Q: What is the target, and where does the binder sit on it?

A: It is a PRC-barrel domain-containing protein from Bacillales, possibly just one domain of it. The site spans several strands, their neighbouring loops and both ends of the chain. Every structure and binding outcome here is computed, not measured.

Q: The target sequence is: MRSSQDVLGLPIVAVSSGKQLGIVRDLLFDDRQRLFGLLVESKSWIKRRRYIPREHIVSFGPDAVTVDSEDAVETLEETYDEVVGVCSGKHKLKGLPVLTVTGSELGRLENVYFLEEMGTLIGYELTDGFLTDLKEGRKTLHPAERLTWGDDALIVPGDVTPESTPVSDRK

The starting minibinder, which faces it with two helices, is: MSAERRRLLRELRRYEKEAFVLEEEQFRLFLLKFKAKARGDGASAARFQRRLAEVMAEYKAVVAKIREVERRLQ

The predicted pose of the binder on its target:
């Protein structure tokens, strides 16, 4: 199990050569809310978006993401409109308000948890601001059903009771 | 659609439900372990980690079955 914030910024290394292919810029999820791949950080003069498809990822290590070969890097096609980033793109997840179906705001999305085997997004970590988080911890959701990913909000199905977790010791 | 294909799709849905239960259990145990570590309860953290390892092994086995059924549906 890994969190998005612990994977963002990691070097991407090919196991076949030991060569660094780039840095994780974002995690991309598909319309089934499963990991689609990793967006690779690009220089300002590179216009095509590059990504690592999920099937080429060998391991999410503590210090690097390993991939099978140097050829794991592909171009992200403009037609992948259903692909949603955590911290980048038009409809990014981070910072969206998380609402119940009754209209109560539980917080704003800060971080996600996923399982490496199938790329399943299994948990949502919410923030209520720096001072509130420090005093009370952050709310974590693992709903039995998928959240609705809207353009302006994430909608929690039914009544889900968040769990409070301490900040800063998650690694 | 053949009877074999219908049977494989039913089997796939069954494994996917099993995987979902094991996915939720992994996250629950992860949070319990994290909270135990945060309060300095090393005995509980070790107990949660052992149970988490068992659930992870079960999950990997179910994922392998899903991949096999998916391959047969090709």
């Amino acid at each position: 199990m890994r969190s998005s914030q612990d994977v963002l910024g990691l070097p991407i290394v090919a196991v076949s050569s030991g060569k660094q292919l780039g840095i994780v810029r974002d995690l991309l999820f598909d319309d089934r809310q499963r990991l689609f791949g990793l967006l690779v950080e690009s220089k300002s003069w590179i216009k095509r978006r590059r990504y690592i498809p999920r099937e080429h990822i060998v391991s999410f290590g503590p210090d690097a993401v390993t991939v099978d070969s140097e050829d794991a890097v592909e171009t992200l096609e403009e037609t992948y409109d259903e692909v949603v980033g955590v911290c980048s793109g038009k409809h990014k997840l981070k910072g969206l308000p998380v609402l119940t179906v009754t209209g109560s705001e539980l917080g704003r999305l800060e971080n996600v948890y996923f399982l490496e085997e199938m790329g399943t997004l299994i948990g949502y970590e919410l923030t209520d601001g720096f001072l509130t988080d420090l005093k009370e911890g952050r709310k974590t959701l693992h709903p039995a059903e998928r959240l609705t990913w809207g353009d302006d909000a994430l909608i929690v199905p039914g009544d889900v009771t968040p769990e409070s977790t301490p900040v800063s010791d998650r690694k | 659609m053949s009877a074999e294909r219908r049977r494989l799709l039913r089997e796939l849905r069954r494994y996917e439900k099993e995987a979902f239960v094991l996915e939720e259990e992994q996250f629950r145990l992860f949070l319990l372990k994290f909270k135990a570590k945060a309060r300095g309860d090393g005995a509980s953290a070790a107990r949660f980690q052992r149970r988490l390892a068992e659930v992870m092994a079960e999950y990997k086995a179910v994922v392998a079955k899903i991949r096999e059924v998916e391959r047969r549906l090709q």

Each candidate is compared with the baseline, the best design so far. Consider F34Q+K35H+V63W. Does it raise, lower or preserve binding?

A: It lowers predicted binding. On the binder's first helix, Gln34 gives up the phenylalanine's contacts with target Thr165, Pro166 and Arg170, and His35 loses the lysine's salt bridge to target Glu163. On the second, bulky Trp63 reaches target Arg34, while binder Ile66 and Arg67 lose their contacts. Any of these could contribute.

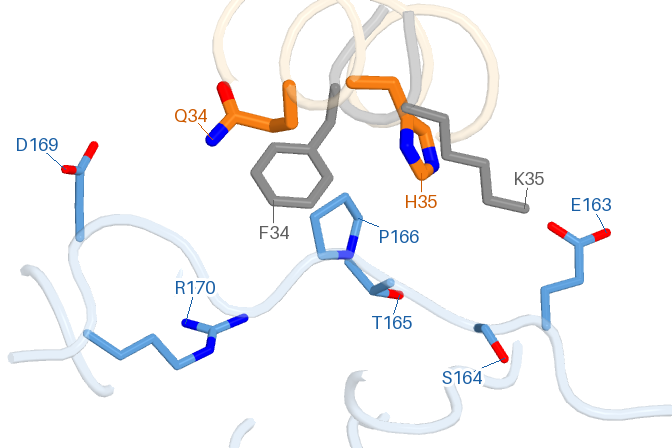
F34Q and K35H near target Glu163, Thr165, Pro166 and Arg170, with old side chains gray, new ones orange and target residues blue. These views use one predicted model apiece and draw its polar contacts as dashes; the text counts only contacts that most of the models share.

Q: Does F34M show enhanced affinity?

A: Yes, predicted affinity is enhanced, and this becomes the baseline. Binder Met34 lies against target Asp169 instead of Thr165, Pro166 and Arg170. A flexible nonpolar chain may suit this stretch better than a rigid ring, though the contacts alone don't explain the gain.

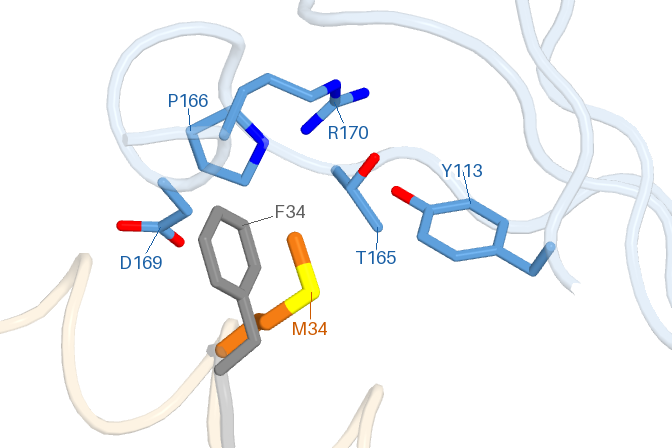
F34M beside target Thr165, Pro166, Asp169 and Arg170.

Q: Is E23K+F27L a stronger or weaker binder?

A: Much weaker in the prediction, with no reliable placement on the target. In the baseline's first helix, Glu23 hydrogen-bonds to target Thr120, and Phe27 nestles among target Met1, Tyr113, Ile122, Gly123, Thr140 and His142. The charge reversal and the loss of the ring can't be separated here.

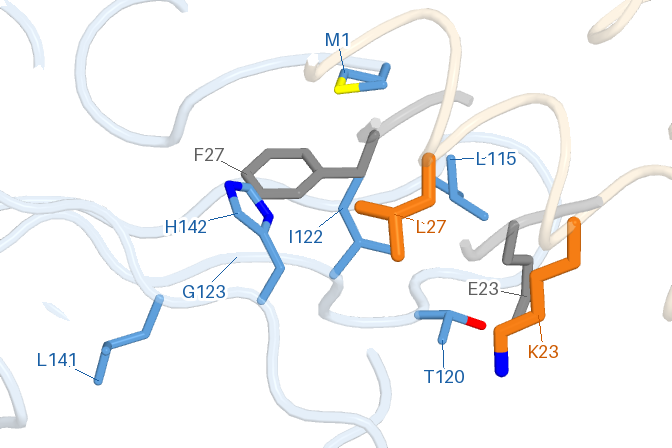
E23K and F27L near target Met1, Leu115, Thr120, Ile122 and His142.

Q: Does E24L+F30G weaken or strengthen binding?

A: It sharply weakens predicted binding. Binder residue 24 trades target His142 for Ile122 and Ala144, while Gly30 loses the phenylalanine's hold on target Met1 and Tyr113. Glycine strips away nonpolar surface and can loosen a helix, so it is the likelier cause, though it isn't tested alone.

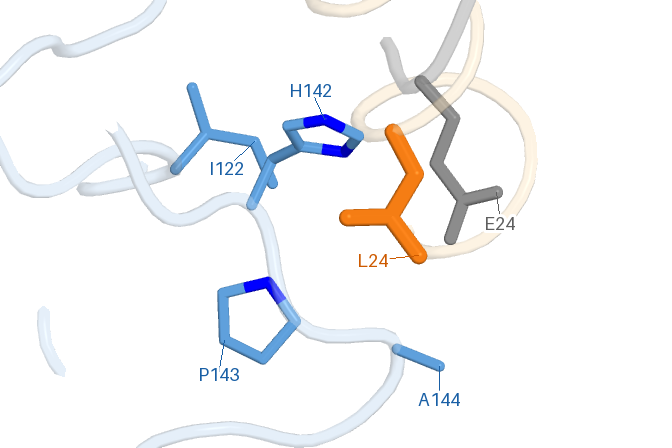
E24L beside target Ile122, His142 and Ala144.

Q: After F27A+F30N, does binding go down?

A: Yes, predicted binding plunges, and the complex can't be modelled with confidence. Both binder rings that lean on target Met1 and Tyr113 are gone. Tiny alanine and polar asparagine probably can't cover that largely nonpolar patch.

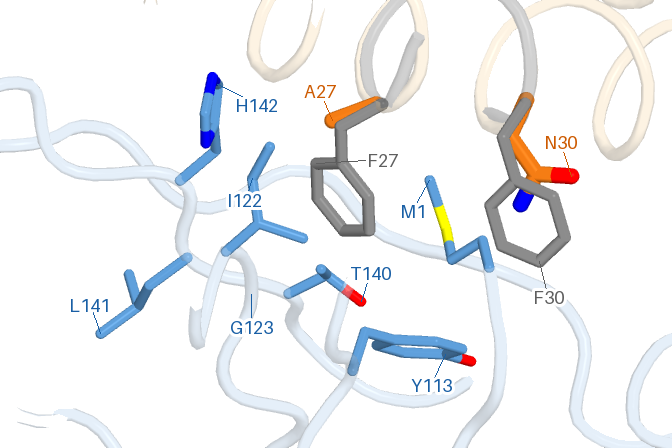
F27A and F30N, laid onto the earlier design's pose, near target Met1, Tyr113, Ile122 and His142.

Q: Is E24K+F27I a stronger binder?

A: No, it is predicted to be far weaker, with no dependable binding position. Binder Glu24 and Phe27 both touch target His142 in the baseline. One reverses charge and the other swaps a flat ring for a branched chain, so either could be responsible.

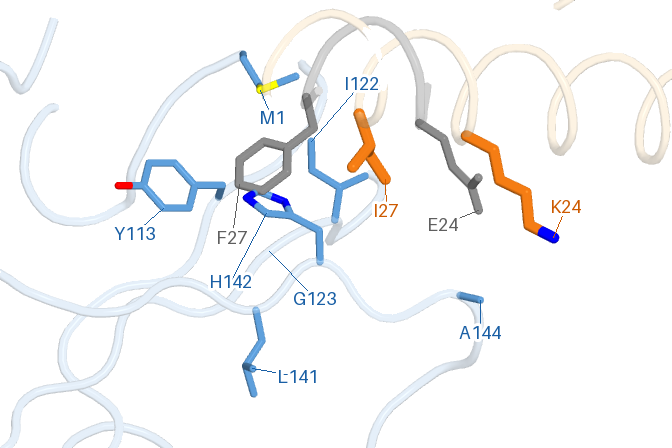
E24K and F27I near target Tyr113, Ile122, His142 and Ala144.

Q: What does E24I+L31V+A38G do to binding?

A: It raises predicted binding, and all three substitutions join the baseline. Binder Ile24 meets target Ala144 rather than His142, a sensible nonpolar pairing. The smaller Val31 and Gly38 only graze their former target partners, Thr140 and Pro166. Binder Phe20 and Glu23 now reach target Ile122, though Phe27 leaves target Thr140. No one substitution can take the credit.

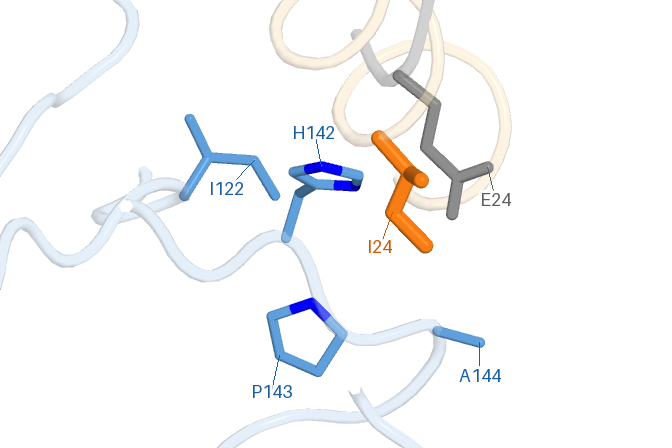
E24I beside target Ile122, His142 and Ala144.

Q: Does E23V enhance affinity?

A: No, predicted affinity is greatly diminished, and the binder's placement becomes uncertain. Binder Glu23 lies along target Leu115, Thr120 and Ile122 and hydrogen-bonds to Thr120. Valine is shorter and its side chain can't make that bond, which suggests that reach and a polar tip matter here.

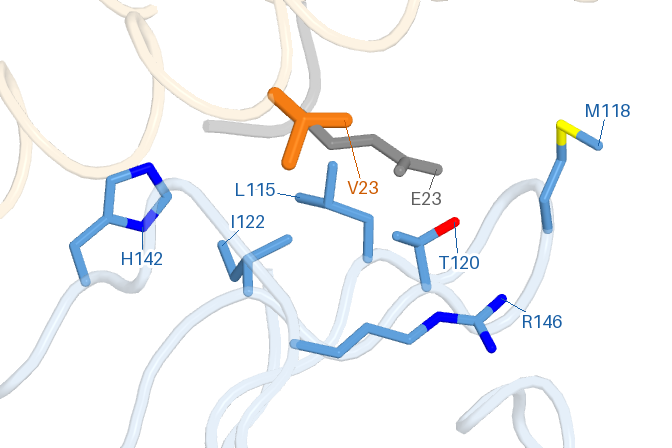
E23V near target Leu115, Thr120 and Ile122.

Q: Is E23S+F27Y stronger or weaker?

A: Far weaker, as modelled. Binder Tyr27 keeps the ring's contacts and adds a hydrogen bond to target Thr140. But Ser23 merely brushes target Leu115 and Ile122 and loses the bond to Thr120. Serine may be too short, though the tyrosine could also be costly.

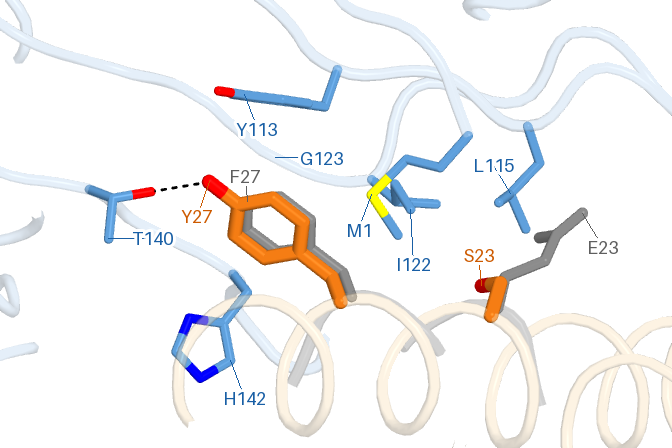
E23S and F27Y near target Tyr113, Leu115, Ile122, Thr140 and His142.

Q: Does F27I by itself weaken or strengthen binding?

A: It severely weakens predicted binding, leaving no trustworthy model of the complex. Isoleucine is hydrophobic too, so the hollow formed by target Met1, Tyr113, Ile122, Gly123 and His142 seems to need phenylalanine's particular shape.

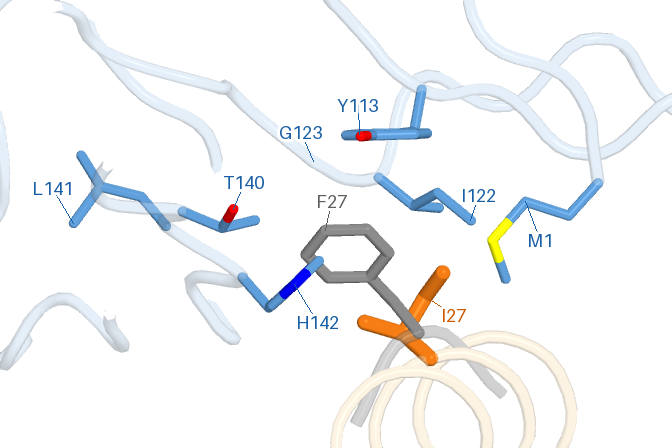
F27I among target Met1, Tyr113, Ile122, Gly123 and His142.

Q: Does binding drop after R67Q?

A: No, predicted binding stays about level, and the baseline keeps arginine. On the binder's second helix, Gln67 loses the hydrogen bond to the backbone of target Glu117, while binder Phe27 regains target Thr140. That outlying bond appears dispensable.

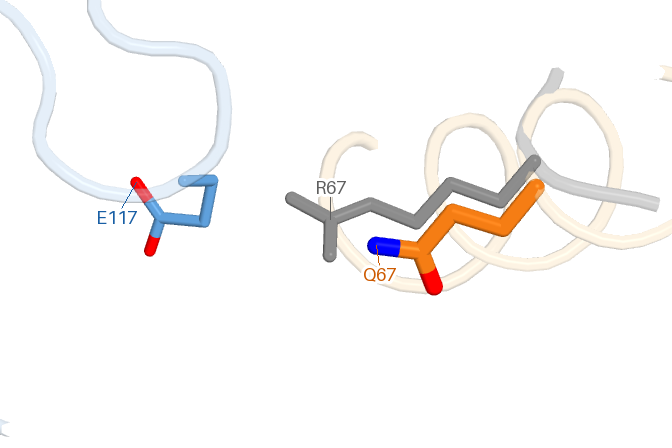
R67Q beside target Glu117.

Q: Is F27L on its own a stronger binder?

A: No, it is expected to be much weaker. Binder Leu27 still touches target Met1, Ile122 and His142 but misses Tyr113 and Gly123. Binder Phe20, Glu23 and Ile24 also lose contacts, suggesting that the ring helps seat this whole stretch of helix.

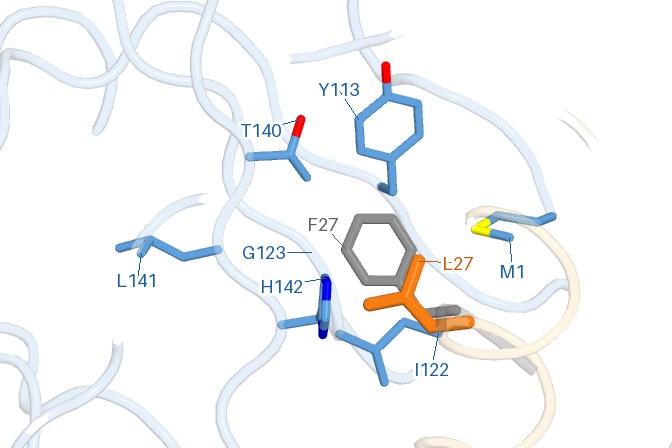
F27L among target Met1, Tyr113, Ile122, Gly123 and His142.

Q: Consider E16D+F27Y. Does it raise, lower or preserve binding?

A: It lowers predicted binding greatly, and the binder shifts position. Its Asp16, on the first helix, keeps the salt bridge to target Arg32 and adds bridges to Arg34 and Arg146. Its Tyr27 hydrogen-bonds to target His142 but lets go of Tyr113 and Gly123. The hydroxyl may fit poorly, although it isn't tested alone, and the new polar bonds don't rescue the candidate.

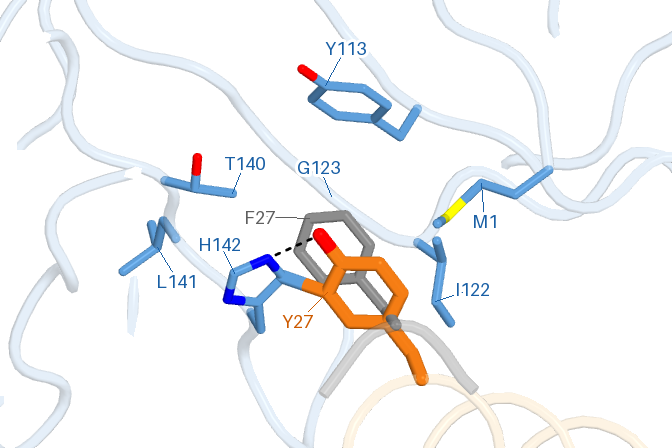
F27Y among target Met1, Tyr113, Ile122, Gly123 and His142.

Q: Does V63A+I66M+R67Q show enhanced affinity?

A: No, computed affinity is diminished. Locally, little is lost: binder Ala63 touches target Glu117 as well as Met118, Met66 keeps target Met118, and this time Gln67 holds the bond to the target's Glu117 backbone. Farther off, binder Glu16, Phe20 and Ile24 lose contacts. The contacts don't reveal which substitution causes that.

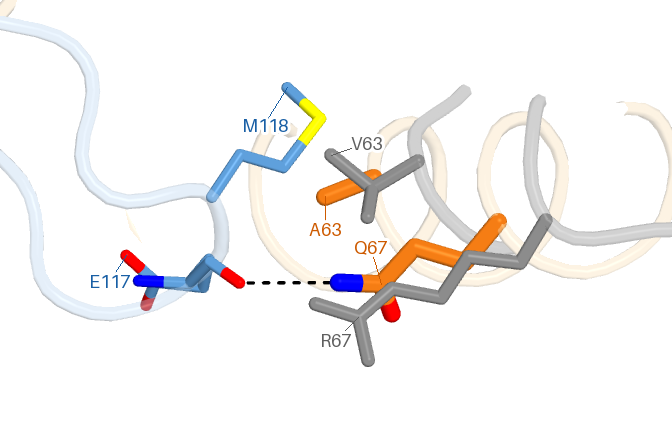
V63A and R67Q beside target Glu117 and Met118.

Q: Is F20R+V63A a stronger or weaker binder?

A: Stronger by prediction, and both substitutions enter the baseline. On the first helix, Arg20 replaces a ring resting on target Ile122 and the Ala144–Arg146 loop with a hydrogen bond to the Ala144 backbone, despite the nearby positive charge of Arg146. Binder Ala63 touches target Glu117 and Met118, and binder Arg67 exchanges its backbone bond for a salt bridge with Glu117. The new bonds may help, but neither substitution is isolated.

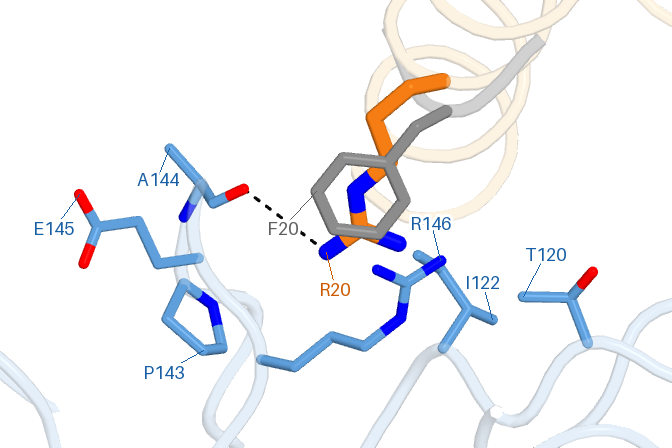
F20R near target Ile122, Ala144, Glu145 and Arg146.

Q: Does I24W+F27V weaken or strengthen binding?

A: It greatly weakens modelled binding. Binder Trp24 touches only target Ala144, as isoleucine does, while Val27 retains just target Ile122 and His142. Binder Phe30 also loses target Tyr113. Extra bulk at 24 apparently can't make up for an underfilled hollow at 27.

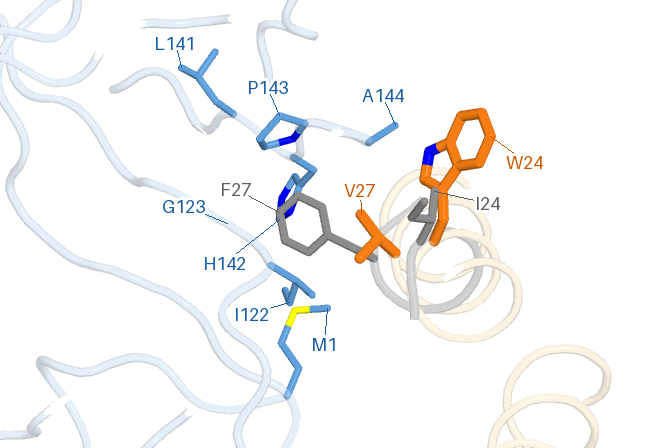
I24W and F27V near target Met1, Ile122, His142 and Ala144.

Q: After F27L+K35T, does binding go down?

A: Yes, predicted binding falls steeply. Binder Leu27 again misses target Tyr113 and Gly123, along with Thr140, and the short, neutral Thr35 loses the salt bridge to target Glu163. Since F27L alone causes a large drop on an earlier baseline, the cost of K35T is unclear.

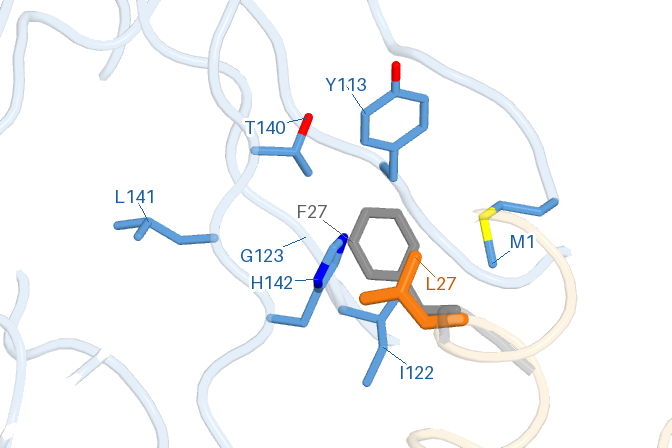
F27L among target Met1, Tyr113, Ile122, Gly123, Thr140 and His142.

Q: Which design comes out best overall?

A: The one carrying F20R+E24I+L31V+F34M+A38G+V63A. It has a confidently modelled interface and is predicted to bind far better than the start. Its sequence is: MSAERRRLLRELRRYEKEARVLEIEQFRLFVLKMKAKGRGDGASAARFQRRLAEVMAEYKAVAAKIREVERRLQ

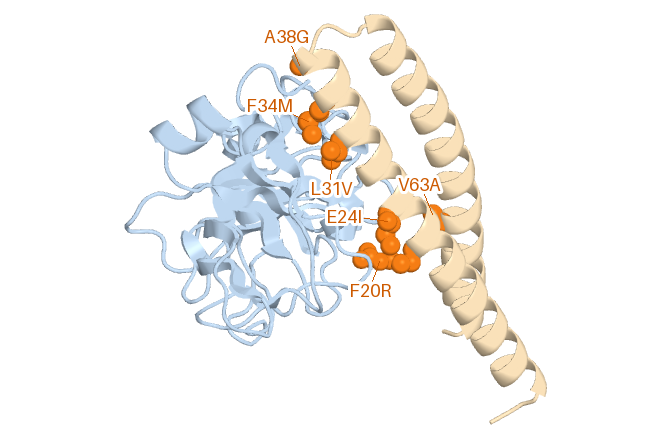
The whole final complex, with the target pale blue, the binder pale orange and side chains that differ from the start as orange spheres.

Q: What does this target want from a binder?

A: Above all, the predictions favor phenylalanine at binder position 27, filling the hollow around target Met1, Tyr113, Ile122 and His142. They also favor glutamate at 23, long enough to lie along target Leu115 and bond to Thr120. Binder Phe30 probably supports this core by covering target Met1 and Tyr113.

The edges are more tolerant. Methionine is preferred to phenylalanine at binder position 34, near the target's tail. Binder Ile24 and Arg20, facing target Ala144, and the small residues at 31, 38 and 63 are favored only in combination. Binder Lys35 is reasonable to keep opposite target Glu163, while 67 accepts glutamine.

The predictions argue against shortening the side chain or reversing the charge at binder position 23, putting glycine or asparagine at 30, and replacing Phe27: every candidate that does so scores far worse, even with tyrosine's added hydrogen bond.